Q: How can a nanobody grip a surface that combines exposed strand backbone and aromatic side chains with a cluster of acidic residues? That is the problem posed by this site on lipoate--protein ligase from Ignisphaera, perhaps shown here as just one domain.

Target: MAIQLERTIRARGGKTVTIYMKISNCRILDIAITGDFFSYPEDAIERLERALALCASIACIELAIDTISRSAHLLGVEWEELKQYLVDMFRLGCQ

Starting nanobody: QVQLVESGGGVVQAGGSLRLSCAASGSLFGVRAMAWYRQAPGNVRRLVAAILFRFGGTNYEDSVRGRFTISRDNAENTVSLQMNSLKPEDTAIYYCNVAKYSSLSSGGADSWGQGTQVTVSS

Predicted starting complex, target first:
Amino acid sequence: MAIQLERTIRARGGKTVTIYMKISNCRILDIAITGDFFSYPEDAIERLERALALCASIACIELAIDTISRSAHLLGVEWEELKQYLVDMFRLGCQ
Amino acid sequence: QVQLVESGGGVVQAGGSLRLSCAASGSLFGVRAMAWYRQAPGNVRRLVAAILFRFGGTNYEDSVRGRFTISRDNAENTVSLQMNSLKPEDTAIYYCNVAKYSSLSSGGADSWGQGTQVTVSS
Repeated sequence: MAIQLERTIRARGGKTVTIYMKISNCRILDIAITGDFFSYPEDAIERLERALALCASIACIELAIDTISRSAHLLGVEWEELKQYLVDMFRLGCQ
Repeated sequence: QVQLVESGGGVVQAGGSLRLSCAASGSLFGVRAMAWYRQAPGNVRRLVAAILFRFGGTNYEDSVRGRFTISRDNAENTVSLQMNSLKPEDTAIYYCNVAKYSSLSSGGADSWGQGTQVTVSS
């Protein structure tokens, strides 16, 4: 059975980030990350979402973040805090 | 190209309610959300509420959470904003736009509509 998780977070830059994660048997089946932050390139989070939708481990999540962050900049949320939120949600859904 | 028409604004007493409507025409290809923004005099336009096409999820600015409700009618490509318990600080021009990216702040259409004025008297 899949579990749907939602977390709304006030990032340190004062922006609101909402993460939706569908997870089953420790595998991310679907994910959406949205908020009033800014990203450059504009599609960076969409690329991250695609990479995360295949993840079945924390290491996969960390690699996805590390890969996208090398070529993208966020304003209003930091890559490290986004990574931590995703890992925390994954741990919760994997239990 | 997406064209957006806002309606439903007006003058209302504090504590009152209004319902805004946004009609979208044109193609929604690649759009991930529809959203309401507002701009008070002397301020920048900022996100108020968004409704995502996926997950059925919503996003609200902290100051309106619990008072405003965004909803979508897929058959009409219409998004509504039900505004309850209105306060004078909600006074602004309200704009609707689409979002093609996860960053909801910028809007997605090349141009904004004229907006609809909401004025809340104390």

A: It has to satisfy backbone groups, cover greasy patches and accommodate negative charge together. The starting design sets CDR2 against the target's strands, with CDR1 and CDR3 reaching an acidic helix. The structures are predictions, and every verdict on binding comes from scoring their interfaces, with nothing measured. Numbering is sequential along each chain, not by an antibody scheme. Every swap is in the nanobody, and each variant is compared with the reference, the best design so far.

Q: What happens with Gly57Ser and Ser102His? Gly57 in CDR2 grazes the target's Tyr20. Ser102 in CDR3 hydrogen-bonds to the target's Ile33, Gly35 and Glu46 and rests against Ile45.

A: The variant is inferior by the score, and no reliable pose emerges. Histidine may be too bulky for serine's niche, but the glycine swap could also be responsible.

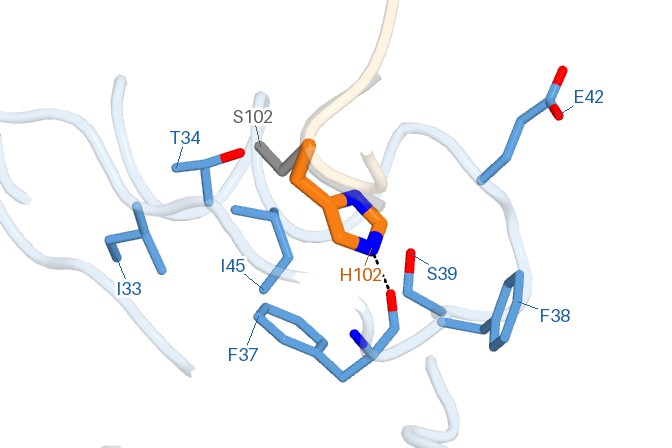
Ser102His near the target's Ile33, Phe37 and Ile45, with the old side chain gray, the new one orange and target residues blue. Each close-up shows one of several predicted models, with close polar atoms joined by dashes; the text follows the consensus of the predictions, so the two can differ.

Q: And Tyr101Trp with Leu104Ala, both in CDR3? Tyr101 lies against the target's Glu42, Asp43 and Glu46, while Leu104 touches its Gly35 and pairs with it backbone to backbone.

A: By the score this is far inferior, with no dependable placement of the nanobody. A larger ring might fit poorly, or trimming the leucine might loosen the loop; the pair cannot be separated.

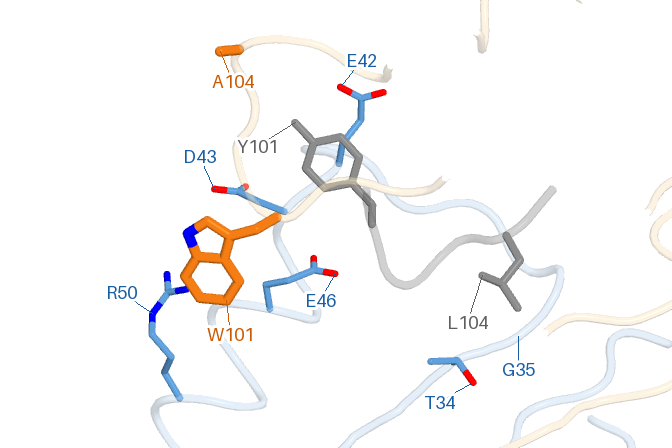
Tyr101Trp and Leu104Ala, overlaid on the reference pose, with the target's Gly35, Glu42, Asp43 and Glu46.

Q: What about Ser102Ala with Ser103Asn? Ser102 has that network around the target's Ile33, Gly35 and Glu46. Ser103 bonds to the backbone of the target's Phe37 and touches Phe37 and Phe38.

A: This variant is superior by the score and becomes the reference. Ala102 gives up the hydroxyl's bonds but keeps the backbone bonds to the target's Gly35 and Glu46, adds one to Thr34, and still meets Ile45. Asn103 lies against both phenylalanines. The nanobody's Arg32 now bonds to the target's Ile33 backbone, although Ser105 loses its bond to the target's Asp36. The hydroxyl at 102 seems dispensable, but neither swap can take sole credit.

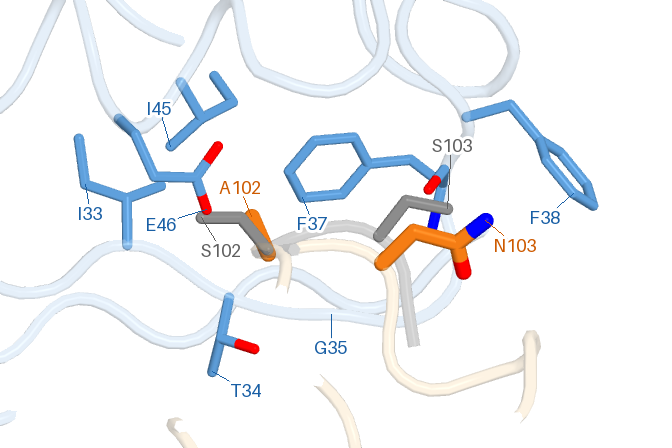
Ser102Ala and Ser103Asn beside the target's Thr34, Gly35, Phe37, Phe38 and Ile45.

Q: In CDR2, Leu52 sits against the target's Tyr20 and Thr34. How does Leu52His fare?

A: It comes out inferior by the score. His52 keeps Thr34 but leaves Tyr20, and the nanobody's Arg54 loses its salt bridge to the target's Glu49. New hydrogen bonds from Asn103 in CDR3 do not compensate. A polar ring probably covers this patch less well than an aliphatic side chain.

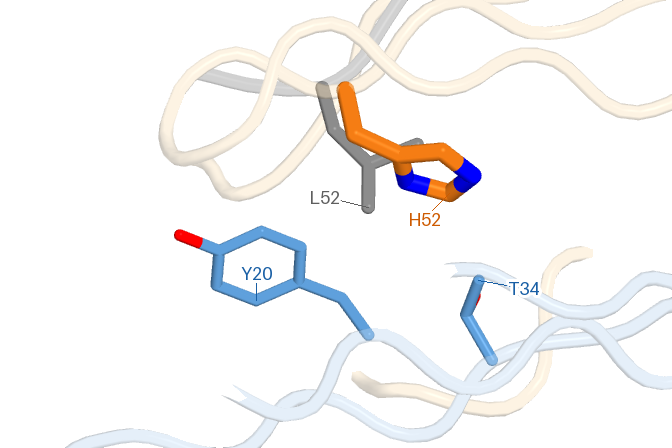
Leu52His with the target's Tyr20 and Thr34.

Q: Suppose Leu52Gly is paired with Leu104Asp. Leu52 has those same partners, and Leu104 bonds through its backbone to the target's Gly35.

A: The score marks this as far inferior, and the pose is uncertain. Glycine removes the side chain that covers Tyr20, while aspartate brings negative charge near the target's Asp36. Either could plausibly do the damage.

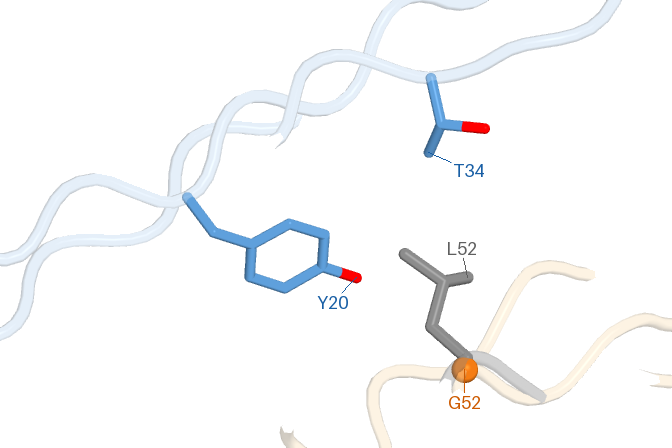
Leu52Gly, overlaid on the reference pose, with the target's Tyr20 and Thr34.

Q: Arg32 in CDR1 forms salt bridges with the target's Glu46 and Glu49 and bonds to its Ile33 backbone. What does Arg32Asn do?

A: It gives a variant that is inferior by the score. Asn32 holds no lasting contact with the target, though CDR3 picks up a few. A short, neutral amide presumably lacks both the reach and the charge to engage the glutamates.

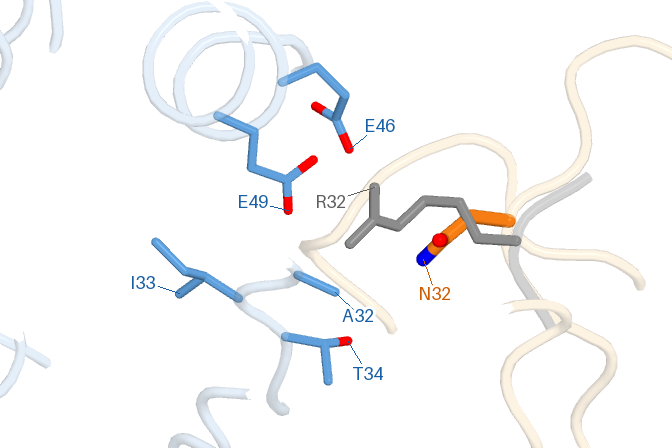
Arg32Asn near the target's Ile33, Glu46 and Glu49.

Q: And Arg32Lys together with Gly108Asn? Arg32 has the same bonds, while Gly108 in CDR3 has no stable target partner.

A: By the score the pair is superior, so both swaps carry forward. Lys32 preserves the salt bridges and the backbone bond, Asn108 stays off the target, and the nanobody's Asn103 gains contact with the target's Asp36. A long, positive side chain appears to suit position 32, but the contacts do not show which swap brings the gain.

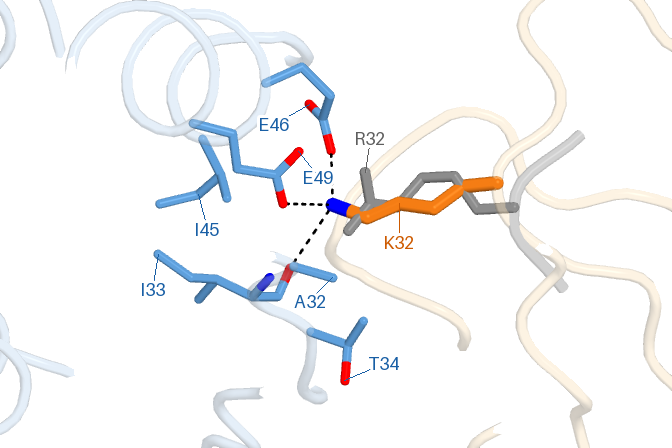
Arg32Lys with the target's Ile33, Glu46 and Glu49.

Q: What follows from Tyr101Gly, given that the ring lies along the target's Glu42, Asp43 and Glu46?

A: The result is inferior by the score. Gly101 only brushes Glu46. The tyrosine probably supplies useful contact area, since even acidic side chains have carbon stems for a ring to rest on, and glycine may also make the loop floppier.

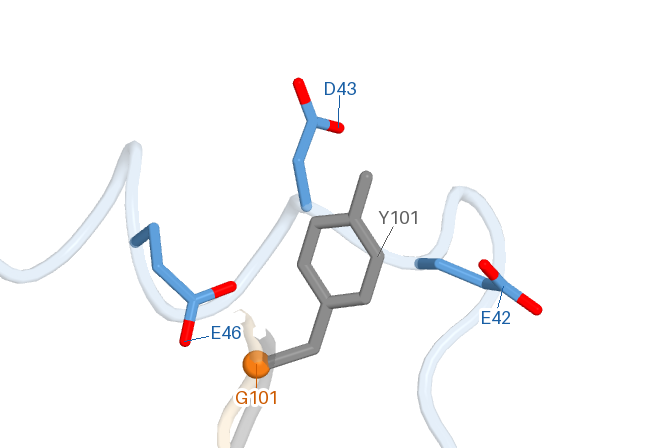
Tyr101Gly beside the target's Glu42, Asp43 and Glu46.

Q: Ala102 touches the target's Ile45 and uses its backbone to bond with Gly35 and Glu46. How about Ala102Pro?

A: Proline is far inferior by the score. It keeps the Gly35 bond and Ile45 contact and bonds to Thr34, but the hydrogen bond to Glu46 disappears, as fits a residue with no backbone NH. The nanobody's Lys32 also loses the target's Ile33 and Glu49, so the ring may disturb neighbouring interactions too.

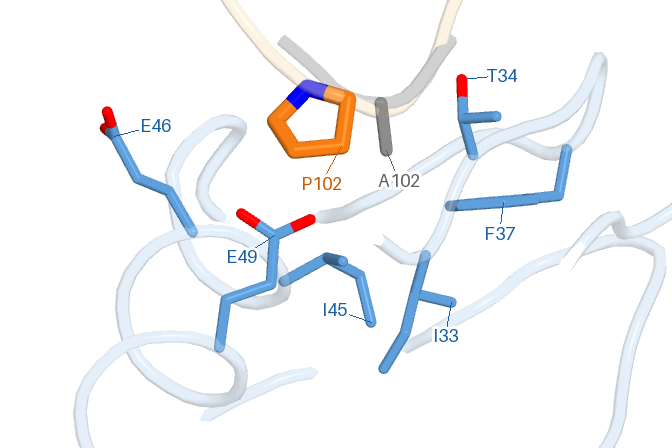
Ala102Pro among the target's Ile33, Thr34, Ile45 and Glu46.

Q: Ala99 in CDR3 makes no consistent contact with the target. What comes of Ala99Ile?

A: The variant proves superior by the score and is the new reference. Ile99 does not engage the target either, so the contacts offer no explanation. A larger branched side chain might steady the base of CDR3, but that is conjecture.

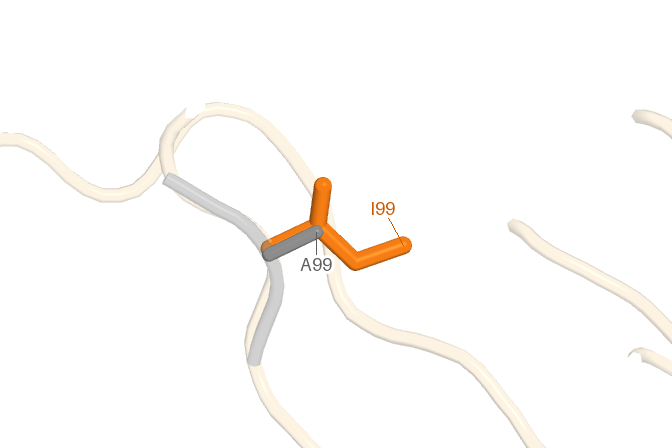
Ala99Ile, with no target residue near enough to be drawn.

Q: What of Ser105His with Ser106Lys, further along CDR3? Ser105 skims the target's Gly35 and Asp36, and Ser106 has no regular partner.

A: The score is about level, and the reference stands. His105 settles against the target's Asp36, and Lys106 forms a salt bridge with its Glu42. These contacts may be too exposed to water to add much.

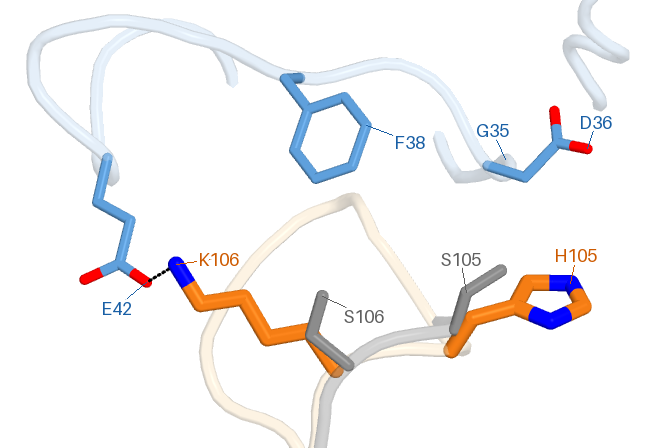
Ser105His and Ser106Lys with the target's Gly35, Asp36, Phe38 and Glu42.

Q: And Phe53Leu with Ser105His? Phe53 in CDR2 has no persistent target contact, while Ser105 lightly meets the target's Gly35 and Asp36.

A: This is comparable by the score, so neither swap is kept. Leu53 stays clear of the target and His105 again touches Asp36. The aromatic ring at 53 seems unnecessary, at least in this pairing.

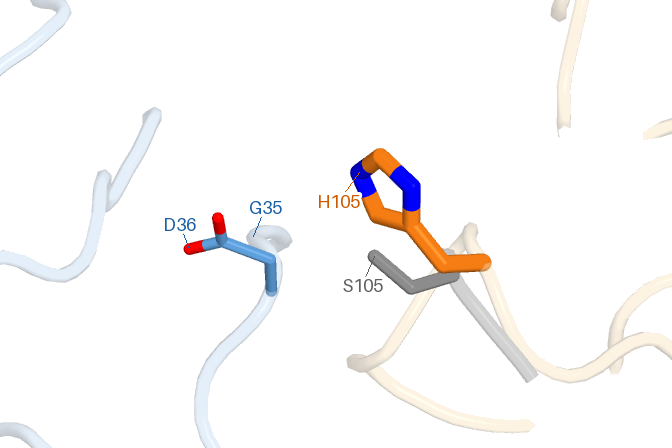
Ser105His near the target's Gly35 and Asp36.

Q: How does Leu52Ile compare, where leucine spans the target's Tyr20 and Thr34?

A: It roughly ties the reference. Ile52 holds Tyr20 and lets go of Thr34, the reverse of histidine. That suggests nonpolar cover for Tyr20 is the more useful part of this position's job.

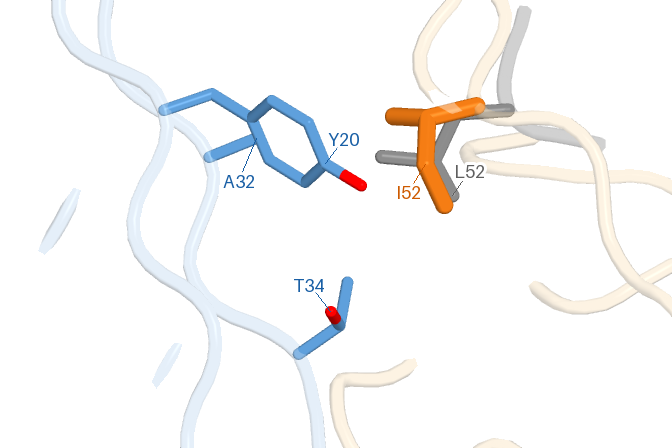
Leu52Ile with the target's Tyr20, Ala32 and Thr34.

Q: What if Ser105His comes with Asp110Gly? Ser105 only grazes the target's Gly35 and Asp36, and Asp110 in CDR3 has no steady partner there.

A: The score hardly moves, and the reference stays. His105 leans on Asp36, while Gly110 makes no lasting contact. Removing a negative charge shows no benefit here, perhaps because it lies away from the target's acids.

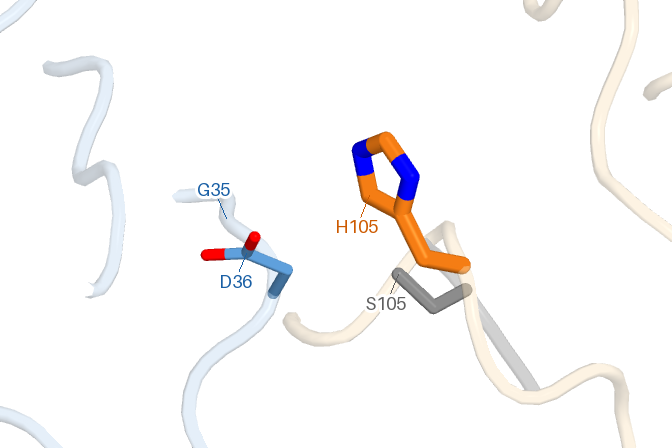
Ser105His beside the target's Gly35 and Asp36.

Q: And Ser106Lys alone, where serine holds nothing on the target?

A: It is neither superior nor inferior by the score and is not retained. The salt bridge to the target's Glu42 forms again. Its benefit may be offset by the cost of shedding water and restraining a flexible lysine.

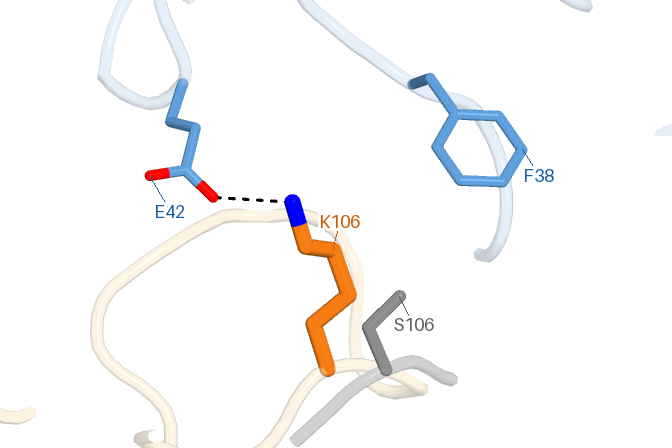
Ser106Lys near the target's Phe38 and Glu42.

Q: Consider Phe55Ile with Tyr101Ile. Phe55 in CDR2 lies across the target's Tyr20, Met21, Lys22, Asp30, Ile31 and Ala32; Tyr101 covers its Glu42, Asp43 and Glu46.

A: That variant is far inferior by the score and yields no trustworthy pose. Branched isoleucines probably cannot replace the broad faces of these rings, although the loss cannot be assigned to Phe55 or Tyr101 individually.

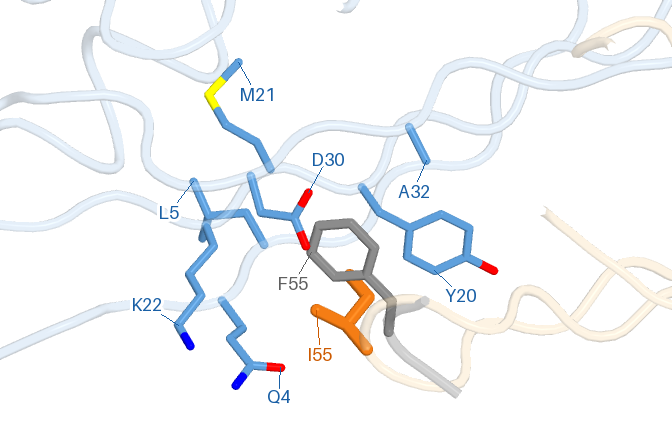
Phe55Ile with the target's Tyr20, Met21, Lys22, Asp30 and Ala32.

Q: What about Ala102Thr? In the current reference, Ala102 nestles against the target's Phe37 and Ile45, with backbone bonds to Gly35 and Glu46.

A: By the score, threonine is far inferior. It adds hydrogen bonds to the target's Ile33 and Glu46, much as serine had, and touches Thr34, but loses the backbone pairing with Gly35. Serine kept that pairing, so the extra methyl probably crowds the niche and displaces the main chain.

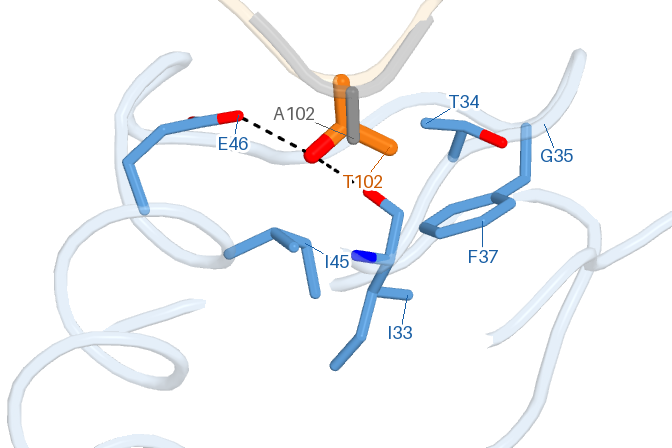
Ala102Thr among the target's Ile33, Gly35, Phe37, Ile45 and Glu46.

Q: How do Leu52Ile and Ser105His behave together? Leu52 meets the target's Tyr20 and Thr34, and Ser105 brushes its Gly35 and Asp36.

A: They are on a par with the reference, which remains in place. Ile52 rests on Tyr20 and His105 on Asp36, as before. Both seem tolerated, with no sign that they reinforce each other.

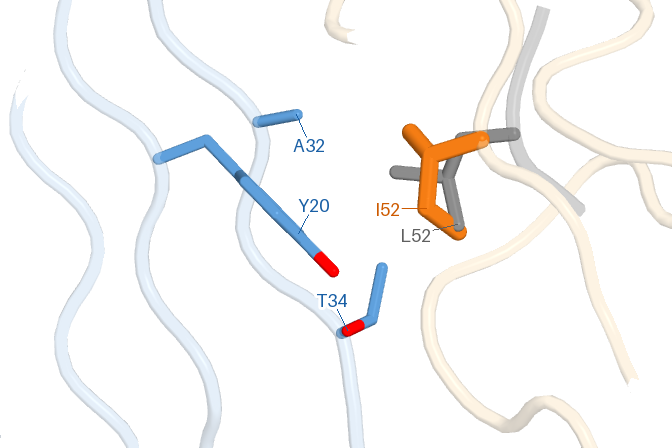
Leu52Ile near the target's Tyr20, Ala32 and Thr34.

Q: And Leu52Phe with Ser105Arg, starting from those same leucine and serine contacts?

A: The combination scores as far inferior, with no convincing pose. Phenylalanine may be too large beside the target's Tyr20, or arginine may disturb CDR3 despite the nearby negative charge. Neither is examined alone.

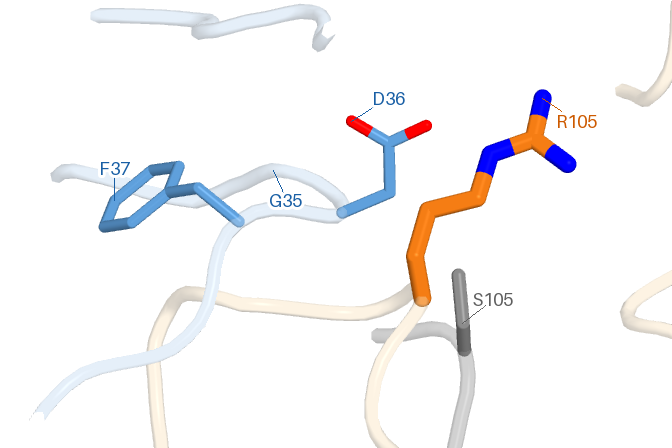
Ser105Arg, overlaid on the reference pose, with the target's Gly35, Asp36 and Phe37.

Q: Which design is best overall?

A: The one carrying Arg32Lys, Ala99Ile, Ser102Ala, Ser103Asn and Gly108Asn. It is far superior to the start by the score, and its interface is predicted with confidence.

Final nanobody: QVQLVESGGGVVQAGGSLRLSCAASGSLFGVKAMAWYRQAPGNVRRLVAAILFRFGGTNYEDSVRGRFTISRDNAENTVSLQMNSLKPEDTAIYYCNVIKYANLSSGNADSWGQGTQVTVSS

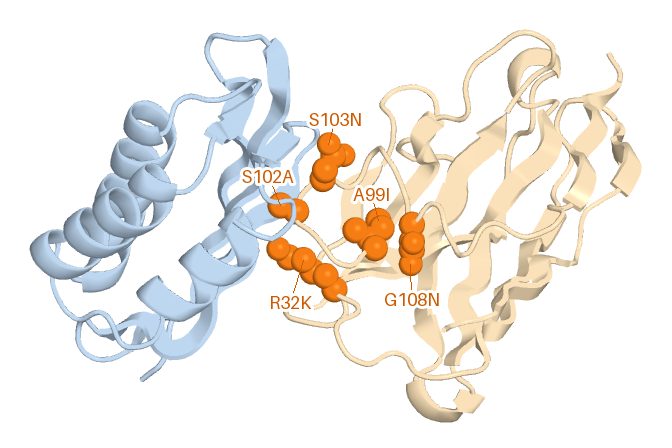
The whole final complex, with the target pale blue, the nanobody pale orange and the side chains that differ from the start as orange spheres.

Q: What does this target want from a binder?

A: The predictions favor a long, positive side chain at nanobody position 32, facing the target's Glu46 and Glu49, with Arg54 bridging to the target's Asp30 and Glu49. They favor leucine or isoleucine at 52 against the target's Tyr20, and keeping the rings of Phe55 on the strands and Tyr101 by the helix, though Phe55 is never changed alone.

In CDR3, they favor a small residue with a free backbone NH at 102, preferably alanine alongside Asn103, with the backbones of 102 and Leu104 paired to the target's Gly35. Isoleucine at 99 helps without touching the target.

They argue against proline or threonine at 102, asparagine at 32, histidine at 52 and glycine at 101. Extra contacts from His105 or Lys106 bring no clear gain in predicted binding, so preserving the central backbone bonds, salt bridges and close packing comes first.